Mutations in a nanobody designed against ParE

The nanobody covers a mostly helical surface, bordered by a strand, on the plasmid stabilization system protein ParE from Sphingobacteriaceae. The surface mixes hydrophobic side chains with polar and charged ones. All structures and outcomes here are computed predictions, and none comes from an experiment.

The target sequence is: MQYTLSFTPEAEDTYDSLSSQLVERWGERFVLKFEGRVSKALDTLSRTPFLYPVAIEETQIRKCIVHNNCSILYKVDGRIVTVICFWDNRQEPLFNI

The starting nanobody (VHH), of 119 residues, is: EVQLVESGGGVVQPGGSLRLSCAASGFFFKYAIMSWVRQAPGKGPEWVSSISQASGTTMYADSVKGRFTISRDNSKNTLYLQMNSLRPEDTALYYCAKDLYPGGSGGRSSQGTLVTVSS

Structure prediction before any mutation:
Amino acid sequence: MQYTLSFTPEAEDTYDSLSSQLVERWGERFVLKFEGRVSKALDTLSRTPFLYPVAIEETQIRKCIVHNNCSILYKVDGRIVTVICFWDNRQEPLFNI
Amino acid sequence: EVQLVESGGGVVQPGGSLRLSCAASGFFFKYAIMSWVRQAPGKGPEWVSSISQASGTTMYADSVKGRFTISRDNSKNTLYLQMNSLRPEDTALYYCAKDLYPGGSGGRSSQGTLVTVSS
């Protein structure tokens, strides 16, 4: 079973921001490994998007933890998985999304 | 399914240039780490270069730094390798790979494109 992934502008912006911060802090080798984890997570979302729990009941936004530094917030509507943002897990109160 | 189709290989003299292309489908290209790998006759695969989407981060094997440039066009789902100052030791079958870095899925489903550097 395959789903179509769609990315919001916020998802693109937050991914770019997080990756840039990680390159600056941890270097290029780490970021490539990190982005590989994200790529695998996106493949999983395209096949089994209900694997990860709902984090916000009102909007049915789900959260896939990719790394200590990153979660993917997304929702599913029919056969479309919308990636809303890439969340920096180190930011306090952010786990209440 | 992941599909990768390489092109641009050929025979070239030492010091010459070639530009390889890799047309990709079946995955979310713009978020994938893309890599070039080469395999010389009688040898194992050798990682050549990788490129990320988000940061424009590129990495190169020491043997090709300063001579090869990896790039991508996410609107065309296409990966490129510009090879300059080619040497006989660059002779190999070149192929692209998805998520080849440690922990990547790295599936190879392509034939590659042959580069021969000889006088």
């Amino acid at each position: 079973m395959q789903y179509t992934l769609s990315f919001t502008p916020e998802a693109e912006d937050t991914y770019d921001s997080l990756s840039s911060q990680l390159v600056e802090r941890w270097g290029e080798r780490f970021v490539l490994k990190f982005e590989g984890r994200v790529s695998k997570a996106l493949d999983t979302l395209s096949r089994t998007p209900f694997l990860y729990p709902v984090a916000i009941e009102e909007t049915q936004i789900r959260k896939c933890i990719v790394h200590n530094n990153c979660s993917i917030l997304y929702k599913v509507d029919g056969r479309i998985v919308t990636v809303i943002c890439f969340w920096d897990n180190r930011q306090e109160p952010l786990f209440n999304i | 399914e992941v599909q990768l189709v390489e092109s641009g290989g050929g025979v070239v003299q030492p010091g010459g240039s070639l530009r390889l292309s890799c047309a990709a489908s079946g995955f979310f290209f713009k978020y994938a780490i893309m890599s070039w790998v080469r395999q010389a006759p009688g040898k194992g695969p050798e990682w050549v270069s990788s490129i990320s989407q988000a940061s424009g981060t590129t990495m190169y094997a020491d043997s090709v730094k300063g001579r090869f440039t990896i790039s991508r066009d996410n609107s065309k789902n296409t990966l490129y390798l510009q090879m300059n100052s080619l040497r006989p030791e660059d002779t190999a079958l070149y192929y692209c790979a998805k998520d080849l870095y440690p922990g990547g899925s790295g599936g190879r489903s392509s034939q590659g494109t042959l580069v021969t550097v000889s006088s």

Numbering is sequential along each chain and follows no antibody scheme. At the start, binder F28 and Y31 in the first binding loop (CDR1) lie on a hydrophobic patch that includes target L5, F7, Y15 and L42. Binder I33, T57 and M59 surround target L32, while binder S52, K98 and D99 make polar contacts with target E35, D43 and S39, respectively. Each step mutates the best design so far.

Step 1 makes G103Y in CDR3, and the variant is likely to bind ParE less avidly than the starting design. The glycine has no consistent target contact, and with tyrosine the binder cannot be placed reliably. The loop may need glycine's flexibility or small size here, and G103 stays.

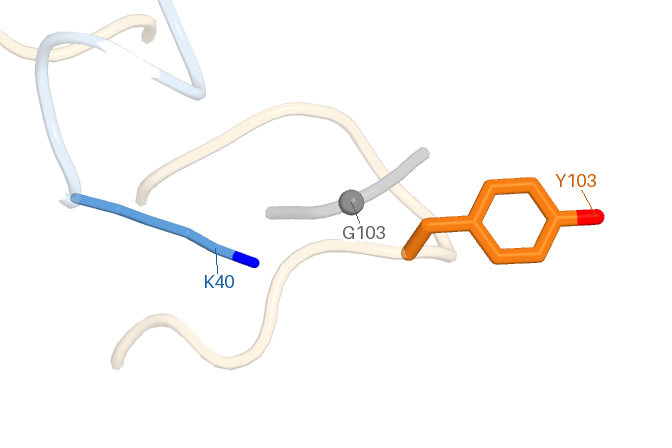
G103Y is overlaid on the earlier design's pose near target K40, with the old side chain gray, the new one orange and target residues blue. Throughout, dashed lines are the polar contacts of just the one model drawn; only those that persist from model to model count as bonds in the text.

Step 2 makes I33V in CDR1, after which predicted binding is stronger. Isoleucine rests against target L32 alone, whereas valine, one carbon smaller, also meets target E35 and G36. The shorter branched side chain probably lets the loop settle closer to the helix. I33V is carried forward.

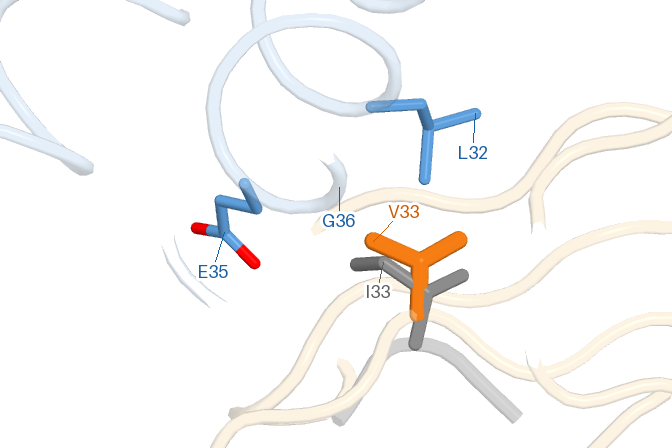
I33V is shown with target L32, E35 and G36.

Step 3 combines F28L/L100K/S105R, and modeled binding deteriorates sharply. Binder F28 lies against target L5 and S46, while L100 and S105 in CDR3 have no regular partner. The variant has no dependable bound position. Losing the aromatic ring or adding positive charge near a lysine-bearing helix could each hurt, but the effects cannot be separated. None of the mutations is kept.

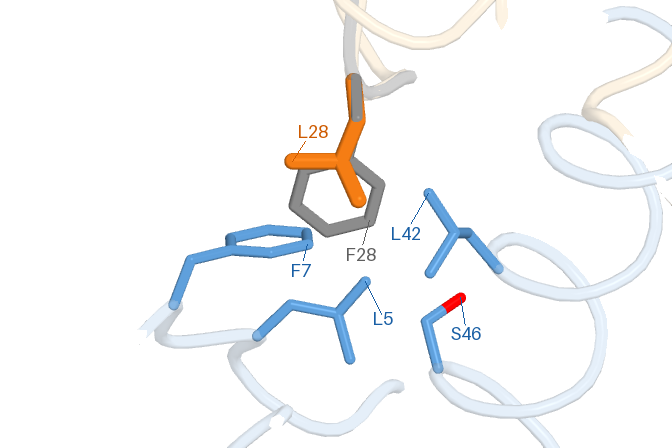
F28L is overlaid on the earlier design's pose with target L5, F7, L42 and S46.

Step 4 makes Y31F, and modeling suggests that the binder gains affinity. Both rings sit against target F7, Y15 and L42, so this largely nonpolar patch may prefer a ring without a hydroxyl. CDR2 also shifts: binder Q53 leaves target Y15 and E35, while binder A54 meets Y15, S55 meets target S19, and S52 recovers its hydrogen bond to E35. Y31F joins I33V.

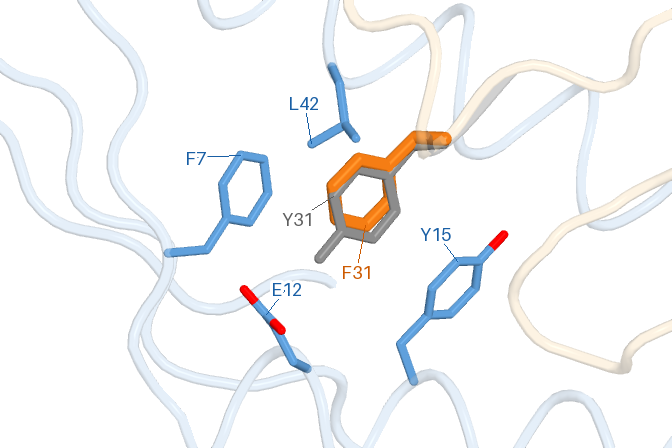
Y31F is shown with target F7, E12, Y15 and L42.

Step 5 combines Q53D in CDR2 with G106P/G107E in CDR3, and predicted binding is better than that of the best design so far. None of these positions touches ParE consistently, before or after. Elsewhere, binder K98 gains a hydrogen bond to target S39, and binder K30 loses its salt bridge with target E12. A stiffer loop or added negative charge might help, but the contacts do not settle the cause. The mutations are carried forward together.

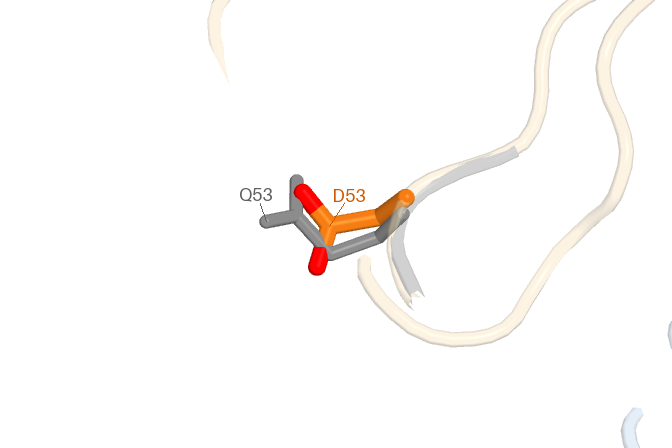
Q53D is shown with no target residue close enough to draw.

Step 6 makes S55Y in CDR2, and the variant is likely to bind much less avidly than the best design so far. The serine sits against target S19 and hydrogen-bonds to target E35 through both its side chain and its backbone. Tyrosine gives up these contacts and lies on target S20 instead, apparently too large for this polar niche. S55 stays.

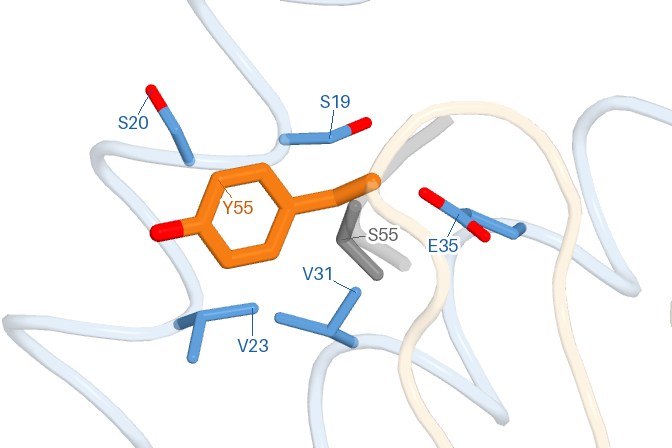
S55Y is shown with target S19, S20, V23, V31 and E35.

Step 7 makes P102F in CDR3, after which computed binding is much weaker. The proline touches target L32, and its backbone accepts a hydrogen bond from target R29. Phenylalanine touches both residues but loses that bond, which suggests that proline's rigid ring holds the backbone in a useful shape. The mutation is dropped.

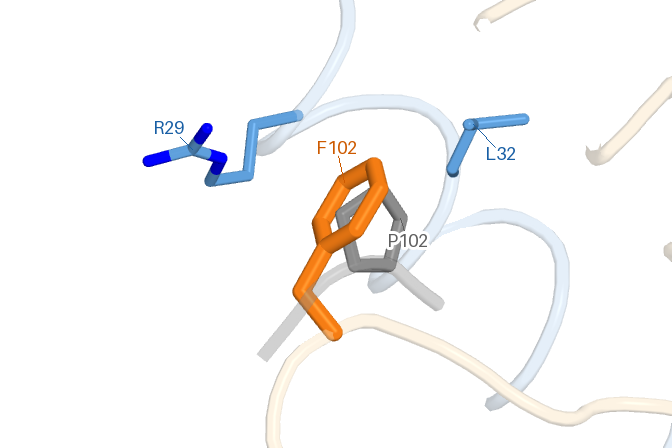
P102F is shown with target R29 and L32.

Step 8 makes S55E, and predicted binding deteriorates greatly. No reliable bound arrangement emerges, so the new contacts are unknown. Glutamate would replace a hydroxyl bonded to target E35 with a longer side chain of the same charge as E35. Together with S55Y, this points to a need for a small, neutral hydrogen-bond donor, and serine remains.

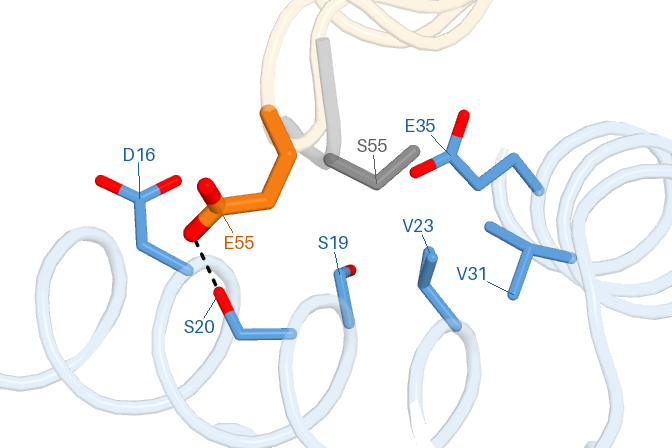
S55E is shown with target D16, S19, S20, V23, V31 and E35.

Step 9 makes K98H at the base of CDR3, and modeling suggests a large loss of affinity. The lysine forms a salt bridge with target D43 and a hydrogen bond to target S39, whereas histidine holds no lasting contact. Shorter and mostly uncharged at neutral pH, it probably lacks both the reach and the charge for this site. K98 is retained.

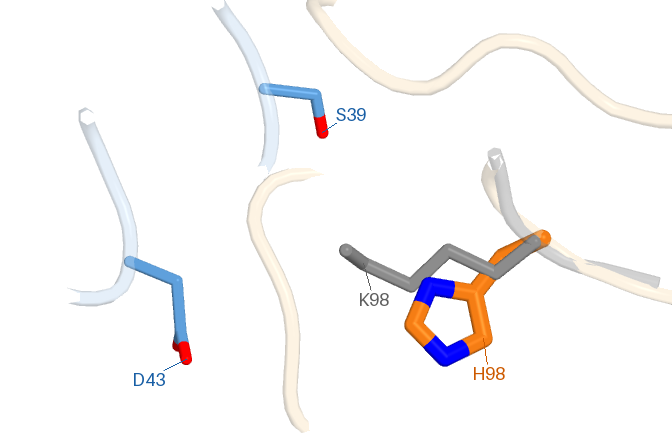
K98H is shown with target S39 and D43.

Step 10 makes V33N, and expected binding is far worse than that of the best design so far. Valine lies against target L32 and E35. Asparagine still touches L32 and hydrogen-bonds to its backbone, but loses the E35 contact. Other CDR1 residues gain contacts, while binder T57 leaves target V31 and binder D99 leaves target K40. The new bond probably does not repay the cost of burying a polar amide, and valine stays.

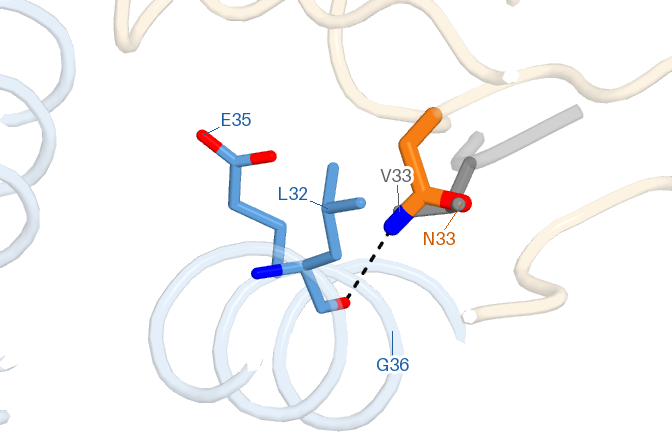
V33N is shown with target L32, E35 and G36.

Step 11 makes A32S in CDR1, after which modeled binding is weaker. Alanine only grazes target S39, and serine forms a hydrogen bond to it, so the contacts alone do not explain the loss. A hydroxyl must shed water to enter an interface, which may cost more than it returns here. A32 is kept.

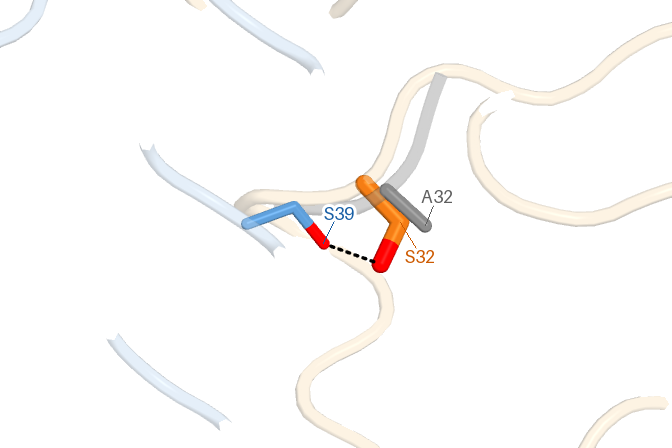
A32S is shown with target S39.

Step 12 makes V33I, restoring the starting residue, and predicted binding deteriorates. Both side chains now touch target L32 and E35, so the partners reveal no difference. The result nevertheless agrees with step 2 and suggests that isoleucine's extra carbon fits less well. Valine is retained.

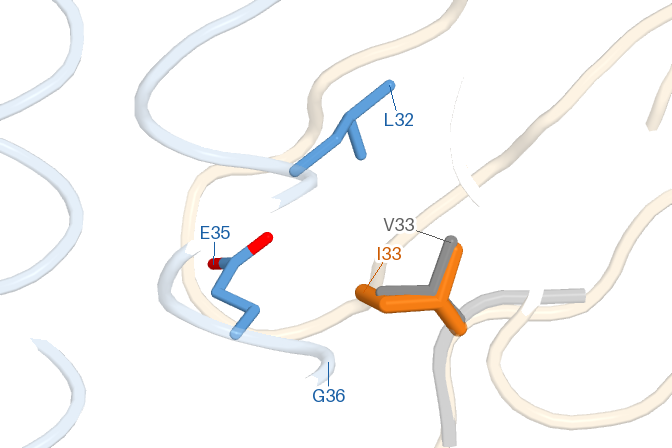
V33I is shown with target L32, E35 and G36.

Step 13 makes S50W, on the strand leading into CDR2, and the variant is likely to bind far less avidly than the best design so far. Serine just brushes target L32, whereas tryptophan presses against it. However, the hydrogen bonds from binder K98 to target S39 and between the P102 backbone and target R29 disappear. The bulky ring may push CDR3 out of place, and the mutation is dropped.

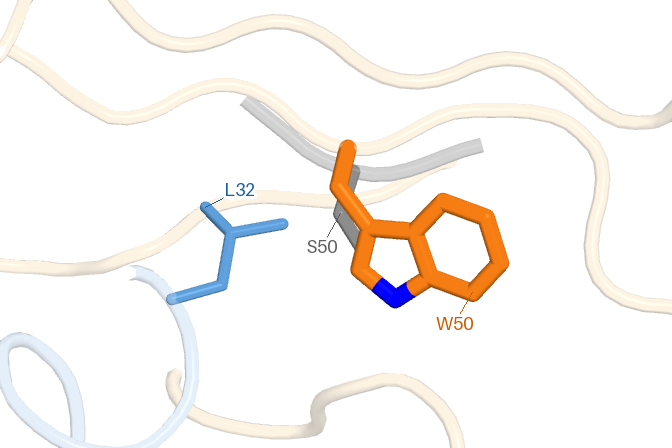
S50W is shown with target L32.

Step 14 combines F31S/V33Y/Y101W, and modeling suggests that the binder loses much of its affinity. Beforehand, F31 covers target F7, Y15 and L42, V33 meets target L32 and E35, and Y101 lies on target L32 and K33. The variant's placement is too uncertain to assign contacts. Stripping a ring from one patch while crowding another is a plausible cause, though no single mutation can be blamed. All are discarded.

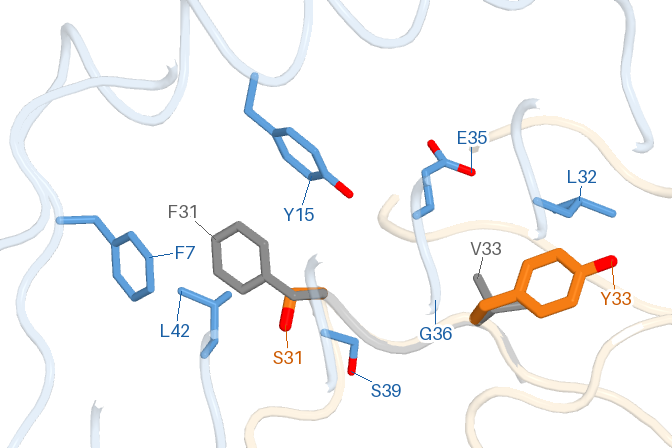
F31S and V33Y are overlaid on the earlier design's pose with target F7, Y15, L32, E35, G36, S39 and L42.

Step 15 makes F31T, and computed binding is much worse than that of the best design so far. Threonine still reaches target F7 and L42 but not Y15. Binder F28 also loses target L42, and binder T57 loses target V31. Since both tyrosine and phenylalanine span this patch, a large aromatic side chain seems necessary to fill it. F31 stays.

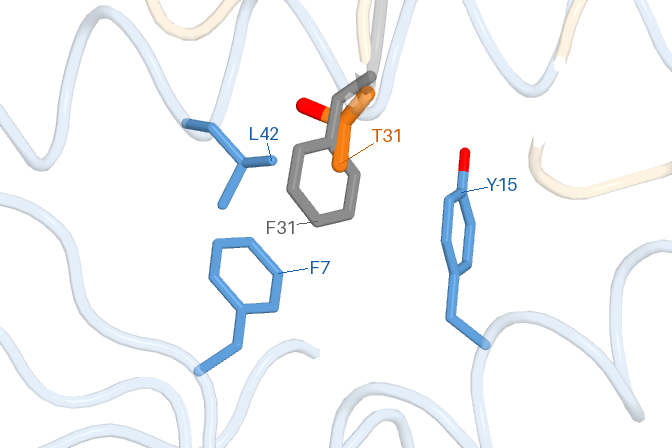
F31T is shown with target F7, Y15 and L42.

Step 16 combines F27Y/S52R/Y101W, and the variant is likely to bind much less avidly than the best design so far. Binder position 27 remains at the fringe of the interface, and W101 keeps the tyrosine's contacts with target L32 and K33. R52 replaces serine's hydrogen bond to target E35 with a salt bridge and also lies along L32 and E35. Nearby, binder A54 and S55 lose target Y15 and S19, respectively. Arginine may pry CDR2 away, although this step does not isolate its effect. None of the mutations is kept.

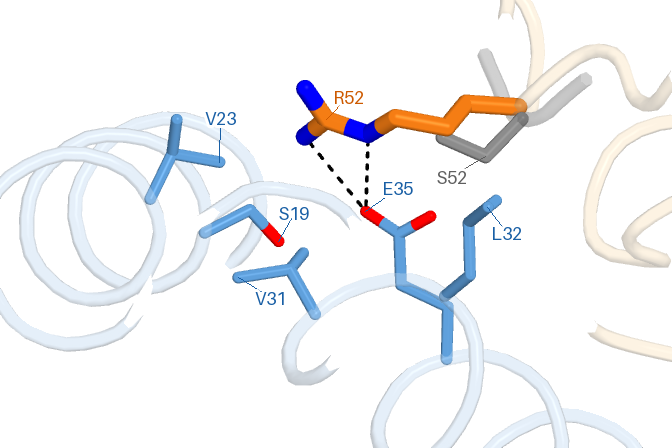
S52R is shown with target S19, V23, V31, L32 and E35.

Step 17 makes V33A, after which predicted binding is far weaker. Alanine hardly reaches target L32 and E35, against which valine fits. Binder F28, F31 and A54 gain contacts, but the S55 backbone loses its bond to E35, and T57 and M59 lose target V31 and R29, respectively. A methyl group appears too small to support this part of the interface, so valine stays.

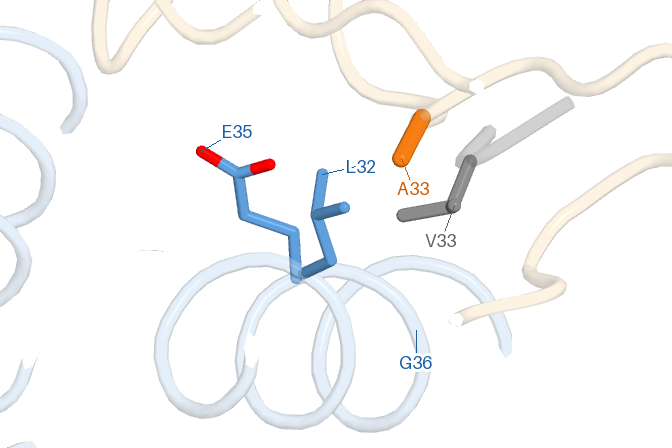
V33A is shown with target L32, E35 and G36.

The best design overall is the one from step 5. It carries Y31F/I33V/Q53D/G106P/G107E and is predicted to bind far better than the starting nanobody.

Its sequence is: EVQLVESGGGVVQPGGSLRLSCAASGFFFKFAVMSWVRQAPGKGPEWVSSISDASGTTMYADSVKGRFTISRDNSKNTLYLQMNSLRPEDTALYYCAKDLYPGGSPERSSQGTLVTVSS

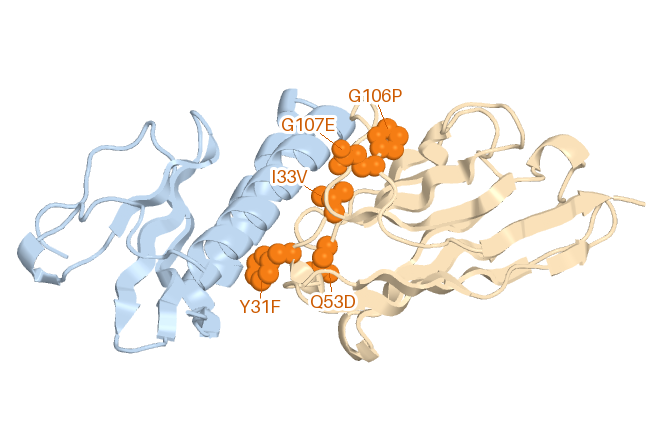
The final complex is shown with the target pale blue, the binder pale orange and the side chains that differ from the start as orange spheres.

On this surface of ParE, the predictions favor a close fit at two hydrophobic sites. The patch of target F7, Y15 and L42 prefers phenylalanine at binder position 31, with binder F28 alongside on target L5, L42 and S46. Target L32 is enclosed by binder V33, T57, M59, Y101 and P102. Position 33 does best with a small, branched, nonpolar side chain: valine outperforms isoleucine and, by a wide margin, alanine and asparagine.

Around these sites, the predictions favor small hydroxyl side chains facing target E35, clearly at binder position 55 and more tentatively at 52. They also favor a long, positive side chain at binder position 98 for target D43 and S39, and proline at 102, whose backbone bonds to target R29. Binder Q53D/G106P/G107E helps as a group without steady contacts of its own. The changes to avoid are added bulk at binder positions 50, 55, 102 and 103, negative charge at 55, and small polar replacements at 31 to 33. A new hydrogen bond, salt bridge or packing contact does not by itself raise predicted affinity, particularly when existing contacts are lost along with it.